# A helical minibinder against a recombinase catalytic domain

A phenylalanine in a loop, with acidic residues just before it, was the most distinctive residue of this site. Nearby lay strands bearing tryptophans and a helix with both aliphatic and acidic side chains. The target was a resolvase/invertase-type recombinase catalytic domain-containing protein from Rhodobacterales, and the binder was a 91-residue helical miniprotein.

Target sequence: MSIIWGYILEAPGRPPLAKQREVMRALGVDMSEFGTCWHDKITKGSTRPRSQLTGRNDLLLAVMEGDKVVIAAPLCLGLSERDAAWLLAELAERKVEVTVNGDLDTIKPGDDHSDMLRRVASAHNVHHVRVAKAKARAKSK

Starting binder: MSEQEEILELAKEVMEALTDVSHRDKALLRMGFYRFIRGEGTREELERIIEVLEEMIDEYEGIDERIEEKARKLLAIVREKYEEVVRREAR

Predicted complex (target, then binder):
């Protein structure tokens, strides 16, 4: 049996939960309480994503070769560019297909990750600029 | 519907009746069930499932016969796999 998993990351700069759930349902993830969607919520930036994203760790334990993973946006892969690249590598090692719906791209086992990694880097750069602007405005108040 | 799909639907129905279980414990049970359905369950994962099912049977006995019956059915299925895992590890 091949399973379509979902992973939701609620964190600053990521799509709202309702939007992420909409993507999951549209791509065939079972959103019931005992379904196939894993979920993390982080209210602040973290330097220890691999110990703090327990839902993502559960996802990695649950997937098997031939499964599919759905992510709502490039920023939802991880808390940093390096962290997101790590997740992509772990899923590739497990021979799992990955779909990131922000670009409607699917990465099949064996596919090159370069385009997705560039999108991840760009999304994190945009996010960091937004955070810096928000901090500057808060200080001037 | 395949046998795996029937067991999965049974598991979902039973586990959705859980009460007083933390978010983390539900996540561990869910992960363990999906691994069990796929023929992959560690001894520890299966023991956790068995403990929860035994507690549910005690909780629902005389209260909701439908959930009790389903929990007993699922427990029998999980125990068979658990005994297989224990025998394999003892060799």
């Amino acid at each position: 049996m091949s399973i379509i998993w979902g992973y939701i990351l609620e964190a600053p700069g990521r799509p709202p939960l309702a939007k992420q759930r909409e993507v999951m349902r549209a791509l065939g993830v079972d959103m019931s309480e005992f379904g196939t969607c894993w979920h993390d919520k982080i209210t602040k930036g973290s330097t220890r994503p691999r110990s703090q994203l327990t839902g993502r760790n559960d996802l990695l334990l649950a997937v098997m070769e031939g499964d599919k993973v759905v992510i709502a946006a490039p920023l939802c892969l991880g808390l940093s560019e390096r962290d997101a690249a790590w997740l992509l590598a772990e899923l590739a090692e497990r021979k799992v297909e990955v779909t990131v719906n922000g670009d409607l791209d699917t990465i099949k086992p064996g596919d090159d990750h370069s385009d997705m990694l560039r999108r991840v880097a760009s999304a994190h750069n945009v996010h960091h600029v937004r955070v810096a602007k928000a901090k500057a405005r808060a200080k001037s108040k | 519907m395949s046998e795996q799909e029937e067991i999965l639907e049974l598991a979902k129905e039973v586990m959705e009746a859980l009460t007083d279980v933390s978010h983390r414990d539900k996540a561990l049970l869910r992960m363990g069930f999906y691994r069990f359905i796929r023929g992959e369950g560690t001894r520890e994962e299966l023991e956790r499932i068995i403990e929860v099912l035994e507690e549910m049977i005690d909780e629902y006995e005389g209260i909701d016969e439908r959930i009790e019956e389903k929990a007993r059915k699922l427990l029998a299925i999980v125990r068979e796999k658990y005994e297989e895992v224990v025998r394999r590890e003892a060799r």

All structures and binding outcomes here were computed, and none was measured. Each candidate was made from the running best and compared with it.

## Around the target's F34 loop

The first candidate carried Y34→H in binder helix 2. Of the two, the starting design was by far the better predicted binder. The tyrosine had rested against target I3, W5, G35 and T36 and hydrogen-bonded to the backbone of target F34. With histidine, the binder could not be placed reliably, suggesting that the smaller, more polar ring served this patch poorly.

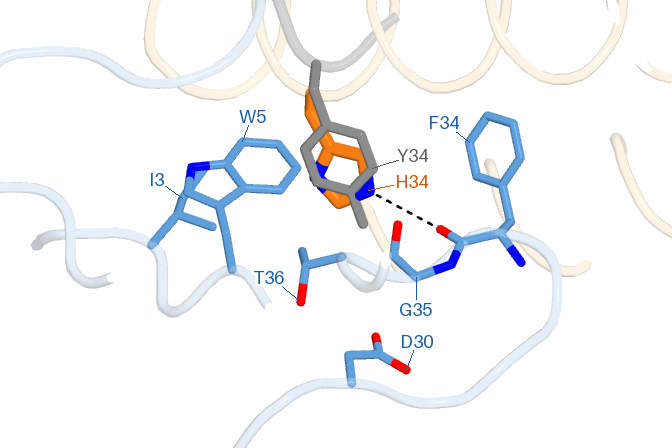
Binder Y34→H, with the old side chain gray, the new one orange, and target I3, W5, D30, F34, G35 and T36 blue. The close-ups each come from a single predicted structure, whose polar contacts are dashed; the text follows the consensus of the predictions, so the two can differ.

Once K12→E in helix 1 and A27→W in helix 2 were introduced, the predicted interaction weakened sharply. Binder K12 had formed a salt bridge with target D30, while A27 had grazed target W38 and D58. The variant had no dependable binding mode. Charge repulsion or crowding by the indole could have been responsible.

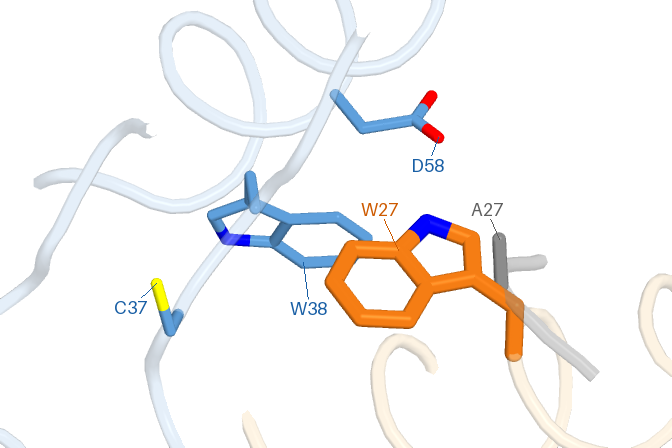
Binder A27→W, laid onto the earlier design's pose, beside target C37, W38 and D58.

When the binder took on K12→H and, in helix 2, F33→Y, its modelled engagement was severely impaired. Histidine was a poor prospect for pairing with target D30, and binder F33 had made no lasting target contact. With no credible placement of the variant, the cause remained unclear.

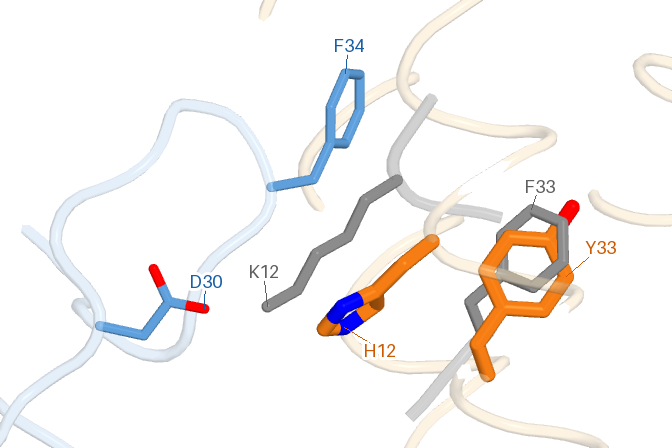
Binder K12→H and F33→Y, with target D30 and F34.

Given K26→I and F33→L in helix 2, the binder was expected to bind far worse. Position 26 exchanged a salt bridge to target E33 for nonpolar contact with target F34, while position 33 still had no steady partner. The lost charge pair may have mattered, but neither substitution was tested alone. The starting design remained the running best.

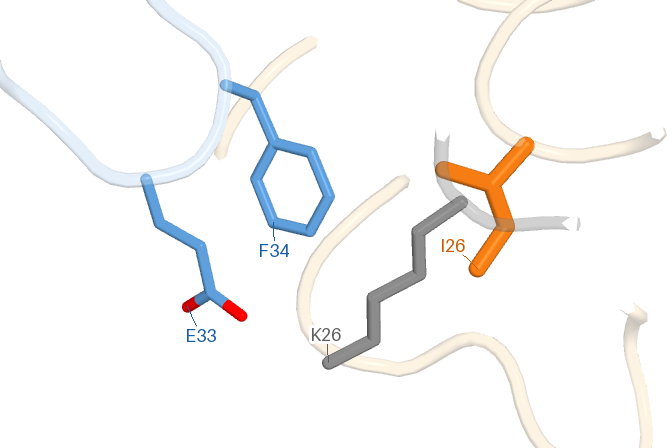
Binder K26→I beside target E33 and F34.

## The W38 patch and its flanks

M31→I, in helix 2, made the binder more potent in the prediction. Methionine had touched target W38 and L61; isoleucine kept these and added D58 and A62. Its branched, less flexible side chain probably fitted better between strand and helix. Binder A27 also settled against target W38, and binder I37 against target M1. The binder lost its K26 salt bridge and the hydrogen bond from R35 to the backbone of target L61, so neither looked indispensable. M31→I was carried forward.

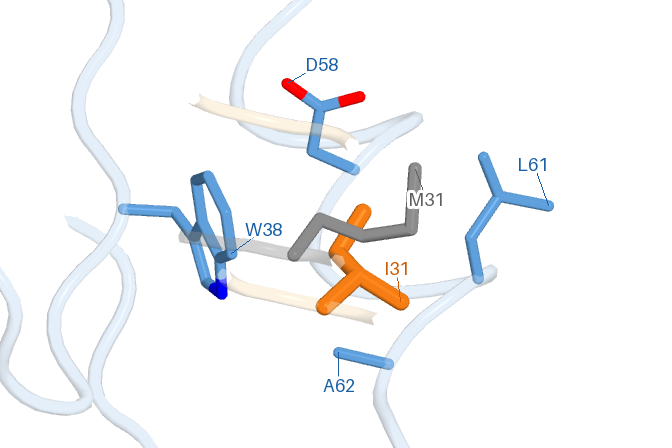
Binder M31→I among target W38, D58, L61 and A62.

With R24→E and I31→V in helix 2, the modelled complex seemed about as tightly bound as the running best. Valine retained the isoleucine's partners. Binder position 24 lost its salt bridge to target D58, and binder R30 its hydrogen bond to the backbone of target C37. The charge pair appeared expendable, unless the substitutions offset each other. Neither was kept.

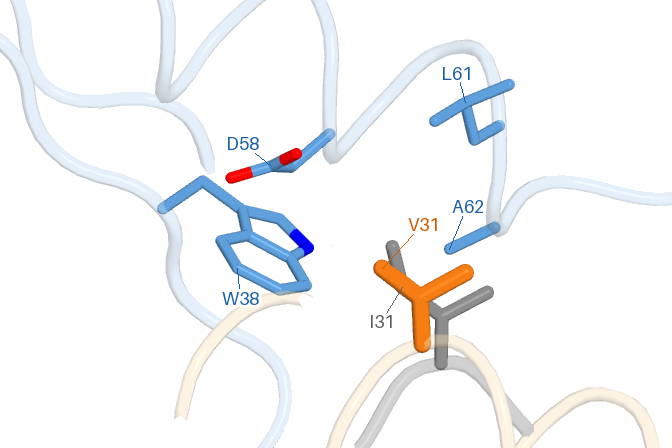
Binder I31→V among target W38, D58, L61 and A62.

Between the running best and a K12→L variant, neither was clearly the better predicted binder. Leucine preserved the contact with target F34 but gave up the salt bridge to D30 and a hydrogen bond to S32. Binder Q4, E5 and L8 gained contacts with target M1, perhaps in compensation. Lysine stayed, although its charge was apparently not essential.

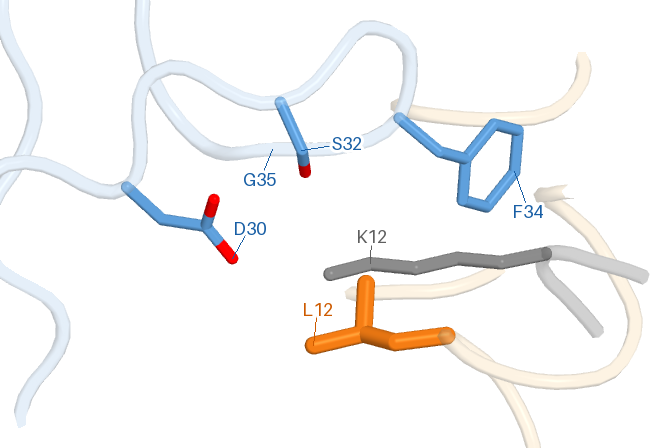
Binder K12→L near target D30, S32, F34 and G35.

Once E16→V in helix 1 and I31→W were introduced, the computed interaction weakened. Valine still touched target F34 and removed a negative charge near target E33, which should have been harmless or helpful. Tryptophan met the same target residues as isoleucine. Its bulk was a plausible problem, but the contacts alone did not explain the decline.

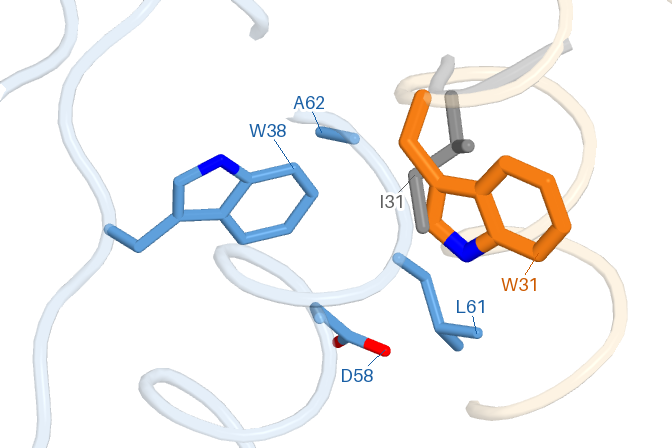
Binder I31→W against target W38, D58, L61 and A62.

## The middle of helix 2 and the scaffold

When the binder took on R30→K in helix 2 and L53→A in helix 3, its predicted engagement was enhanced. Arginine had lain against target F34 and W38 and hydrogen-bonded to the backbones of G35 and C37. Lysine kept the aromatic contacts, touched target G35 and bonded to the backbone of E33, while binder K26 regained its salt bridge. Position 53 had no steady target contact in either form. The gain could have come from the loop's fit, the binder's internal packing or both, and both substitutions were kept.

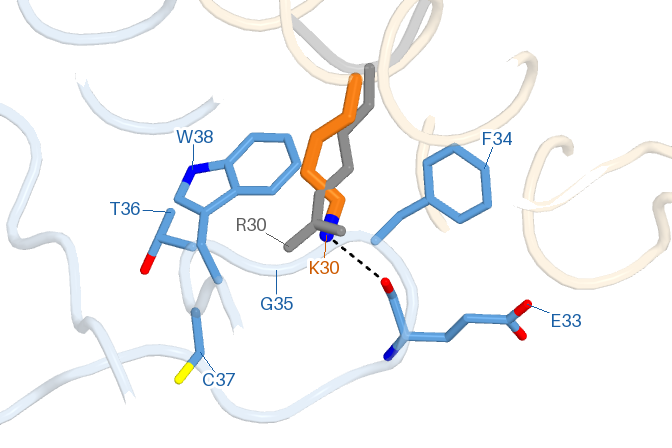
Binder R30→K alongside target E33 through W38.

Given Y34→H on this new background, the binder was expected to bind worse. Histidine still lay against target I3, W5, G35 and T36, but lost the contact with target F34, including the backbone hydrogen bond. Neighbouring hydrogen bonds rearranged too. The shorter side chain probably could not reach where the tyrosine hydroxyl had.

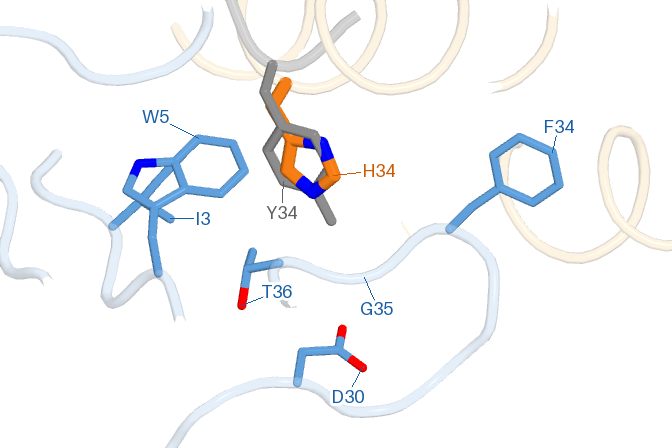
Binder Y34→H with target I3, W5, D30, F34, G35 and T36.

F33→L, together with I77→L in helix 4, rendered the binder more potent in the model. Neither position contacted the target steadily, before or after, so any effect was presumably indirect. Binder K12 regained its hydrogen bond to target S32, and binder R35 its bond to the backbone of target L61. Binder K30 switched from the backbone of target E33 to that of C37. Both leucines entered the running best, with their separate contributions unknown.

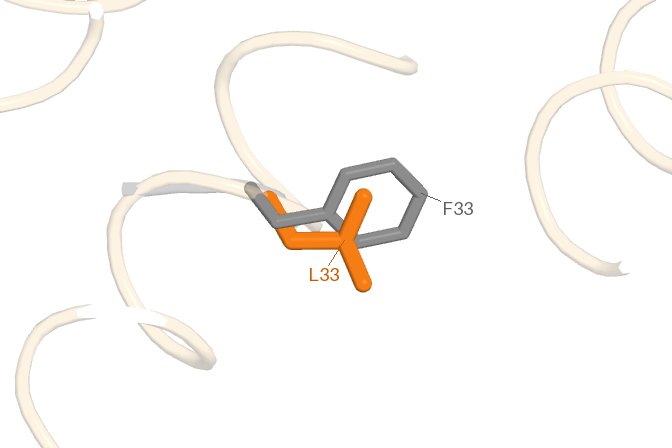
Binder F33→L, with no target residue close enough to be drawn.

## From the target's N terminus to the loop

With R38→F in helix 2 and E40→V in the following loop, the predicted complex seemed much more loosely bound. Arginine had laid its side chain against target M1, I3 and M64, hydrogen-bonded to the backbone of A62 and paired with D67. Phenylalanine reproduced only the packing. Valine merely brushed target M64, where glutamate had rested, so either substitution could have contributed.

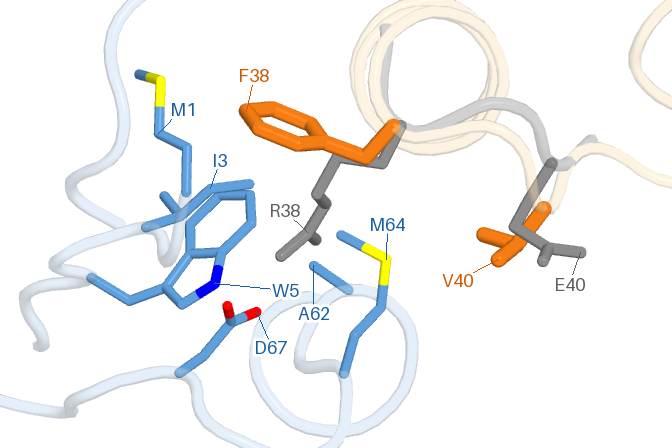
Binder R38→F and E40→V near target M1, I3, W5, A62, M64 and D67.

Set against a candidate carrying E5→F in helix 1 and R38→V, the running best was the better predicted binder. Phenylalanine lost the glutamate's faint contact with target M1. Valine reached target I3 and M64 but not M1, A62 or D67, and binder K12, K30 and I31 also lost contacts. This again suggested a role for arginine's length and polar tip.

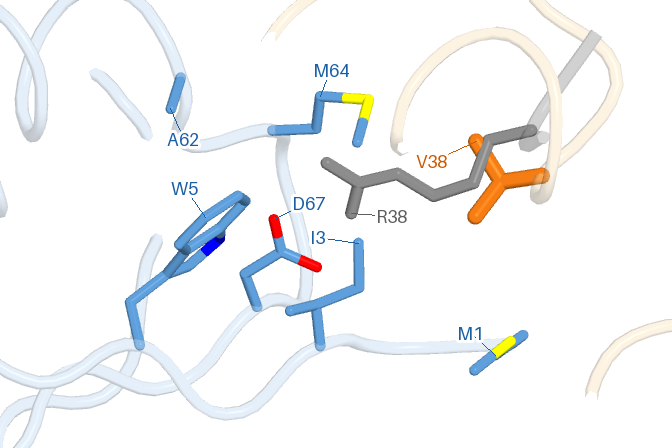
Binder R38→V near target M1, I3, W5, A62, M64 and D67.

Once M15→R was introduced in helix 1, the modelled interaction weakened greatly. Arginine kept methionine's contact with target F34 and even added a salt bridge to E33. However, amid other rearrangements, binder K12, K30 and Y34 lost contacts with target S32, C37 and G35, respectively. The new charge pair may not have repaid the cost of desolvation and a disturbed fit along the loop.

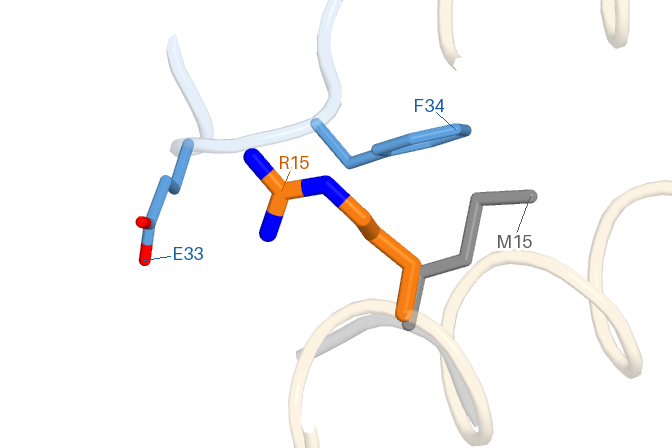
Binder M15→R beside target E33 and F34.

When the binder took on Y34→N and R38→V, its computed engagement was badly impaired. The pose shifted. Asparagine contacted target S32 and F34, abandoning the tyrosine's seat on I3 and W5, while valine found no steady partner. Binder L8 and A11 moved against target F34, but binder K12 lost its polar contacts. Shortening both side chains probably removed much of what held helix 2 in register.

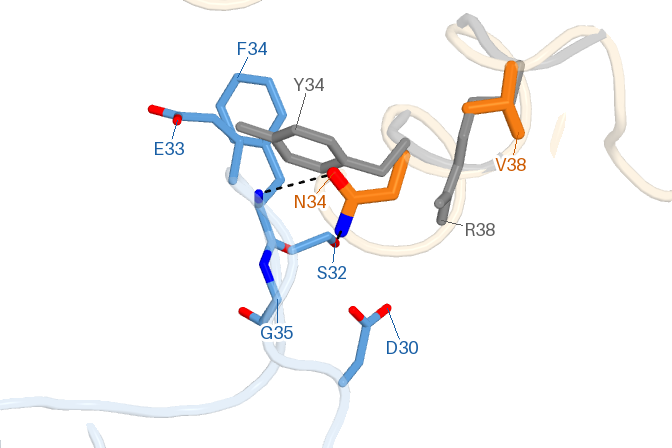
Binder Y34→N and R38→V, with the old binder laid onto the new pose, near target D30, S32, E33, F34 and G35.

## Around target M64 and W38

Given E40→D, the binder was expected to bind much as before. Aspartate touched target M64 as glutamate had, suggesting that this loop position tolerated a shorter acid. The running best kept glutamate.

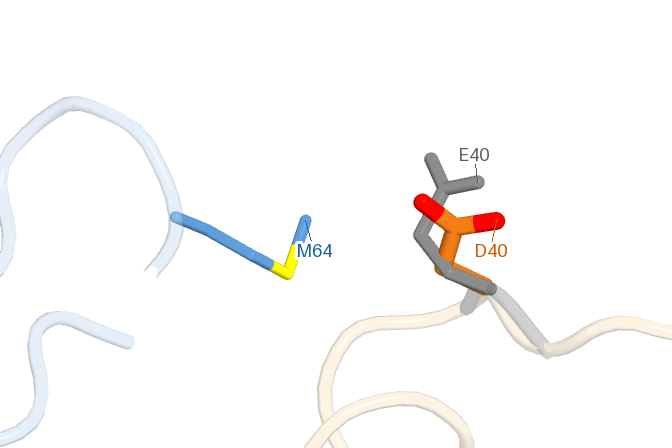
Binder E40→D beside target M64.

I31→F with R38→D made the binder far less potent in the prediction. No reliable arrangement of the complex emerged. A rigid ring may have crowded the isoleucine's place by target W38 and L61, and aspartate would have brought a like charge toward target D67, the arginine's partner.

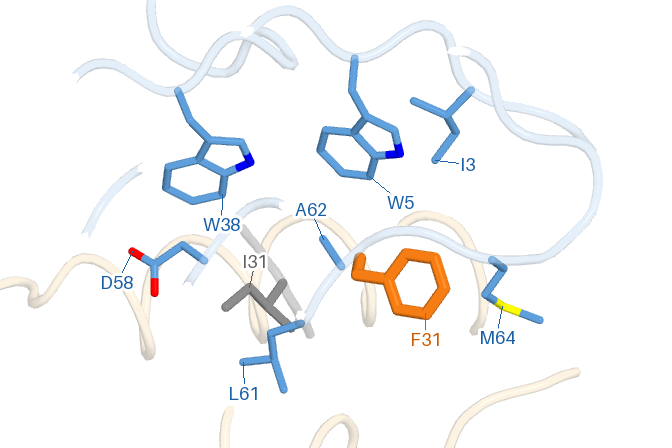
Binder I31→F with target I3, W5, W38, D58, L61, A62 and M64.

With A27→K and R38→W, the modelled complex seemed far more loosely bound. Its geometry was too uncertain to assign new contacts. Lysine may not have fitted where alanine met target W38, and tryptophan could not have supplied the salt bridge to target D67.

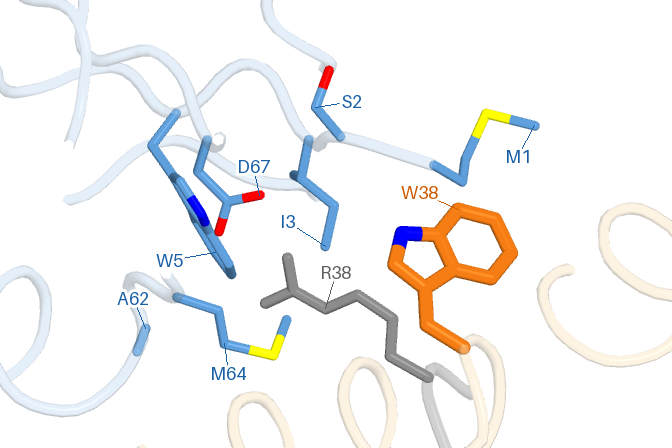
Binder R38→W with target M1, S2, I3, W5, A62, M64 and D67.

## The whole interface

The overall best design carried R30→K, M31→I, F33→L, L53→A and I77→L. It was predicted to bind far better than the start, with a confidently modelled interface.

Final binder: MSEQEEILELAKEVMEALTDVSHRDKALLKIGLYRFIRGEGTREELERIIEVAEEMIDEYEGIDERIEEKARKLLALVREKYEEVVRREAR

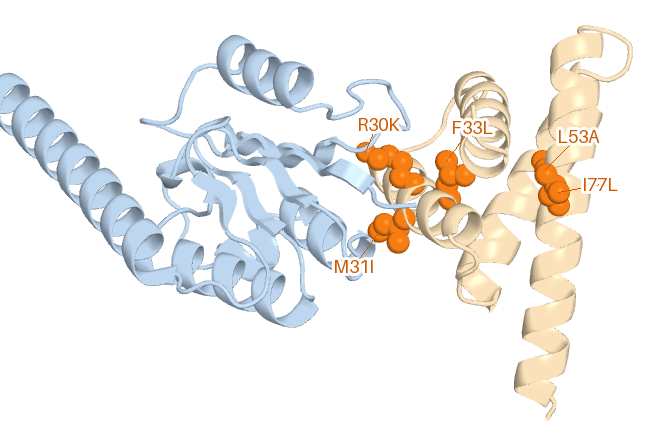
The final complex, with the target pale blue, the binder pale orange and the side chains that differ from the start as orange spheres.

The predictions favored an interface carried by binder helix 2. Position 34 did best as tyrosine, covering target I3 and W5 while reaching the loop backbone. Position 31 suited a compact, branched aliphatic residue against target W38 and L61. Position 38 appeared to need arginine's combination of packing and charge pairing with target D67, although it was only ever replaced alongside another substitution.

Around target F34 and W38, the favored binder had methionine at 15, lysines at 26 and 30, and a small alanine at 27. Of these, only position 15 was tested alone. The salt bridges from binder K12 and R24 looked negotiable, as did the length of the acid at 40.

The predictions argued against shortening binder Y34 or putting arginine at 15. Less directly, they also argued against aromatic rings at 31, large side chains at 27 and giving up R38.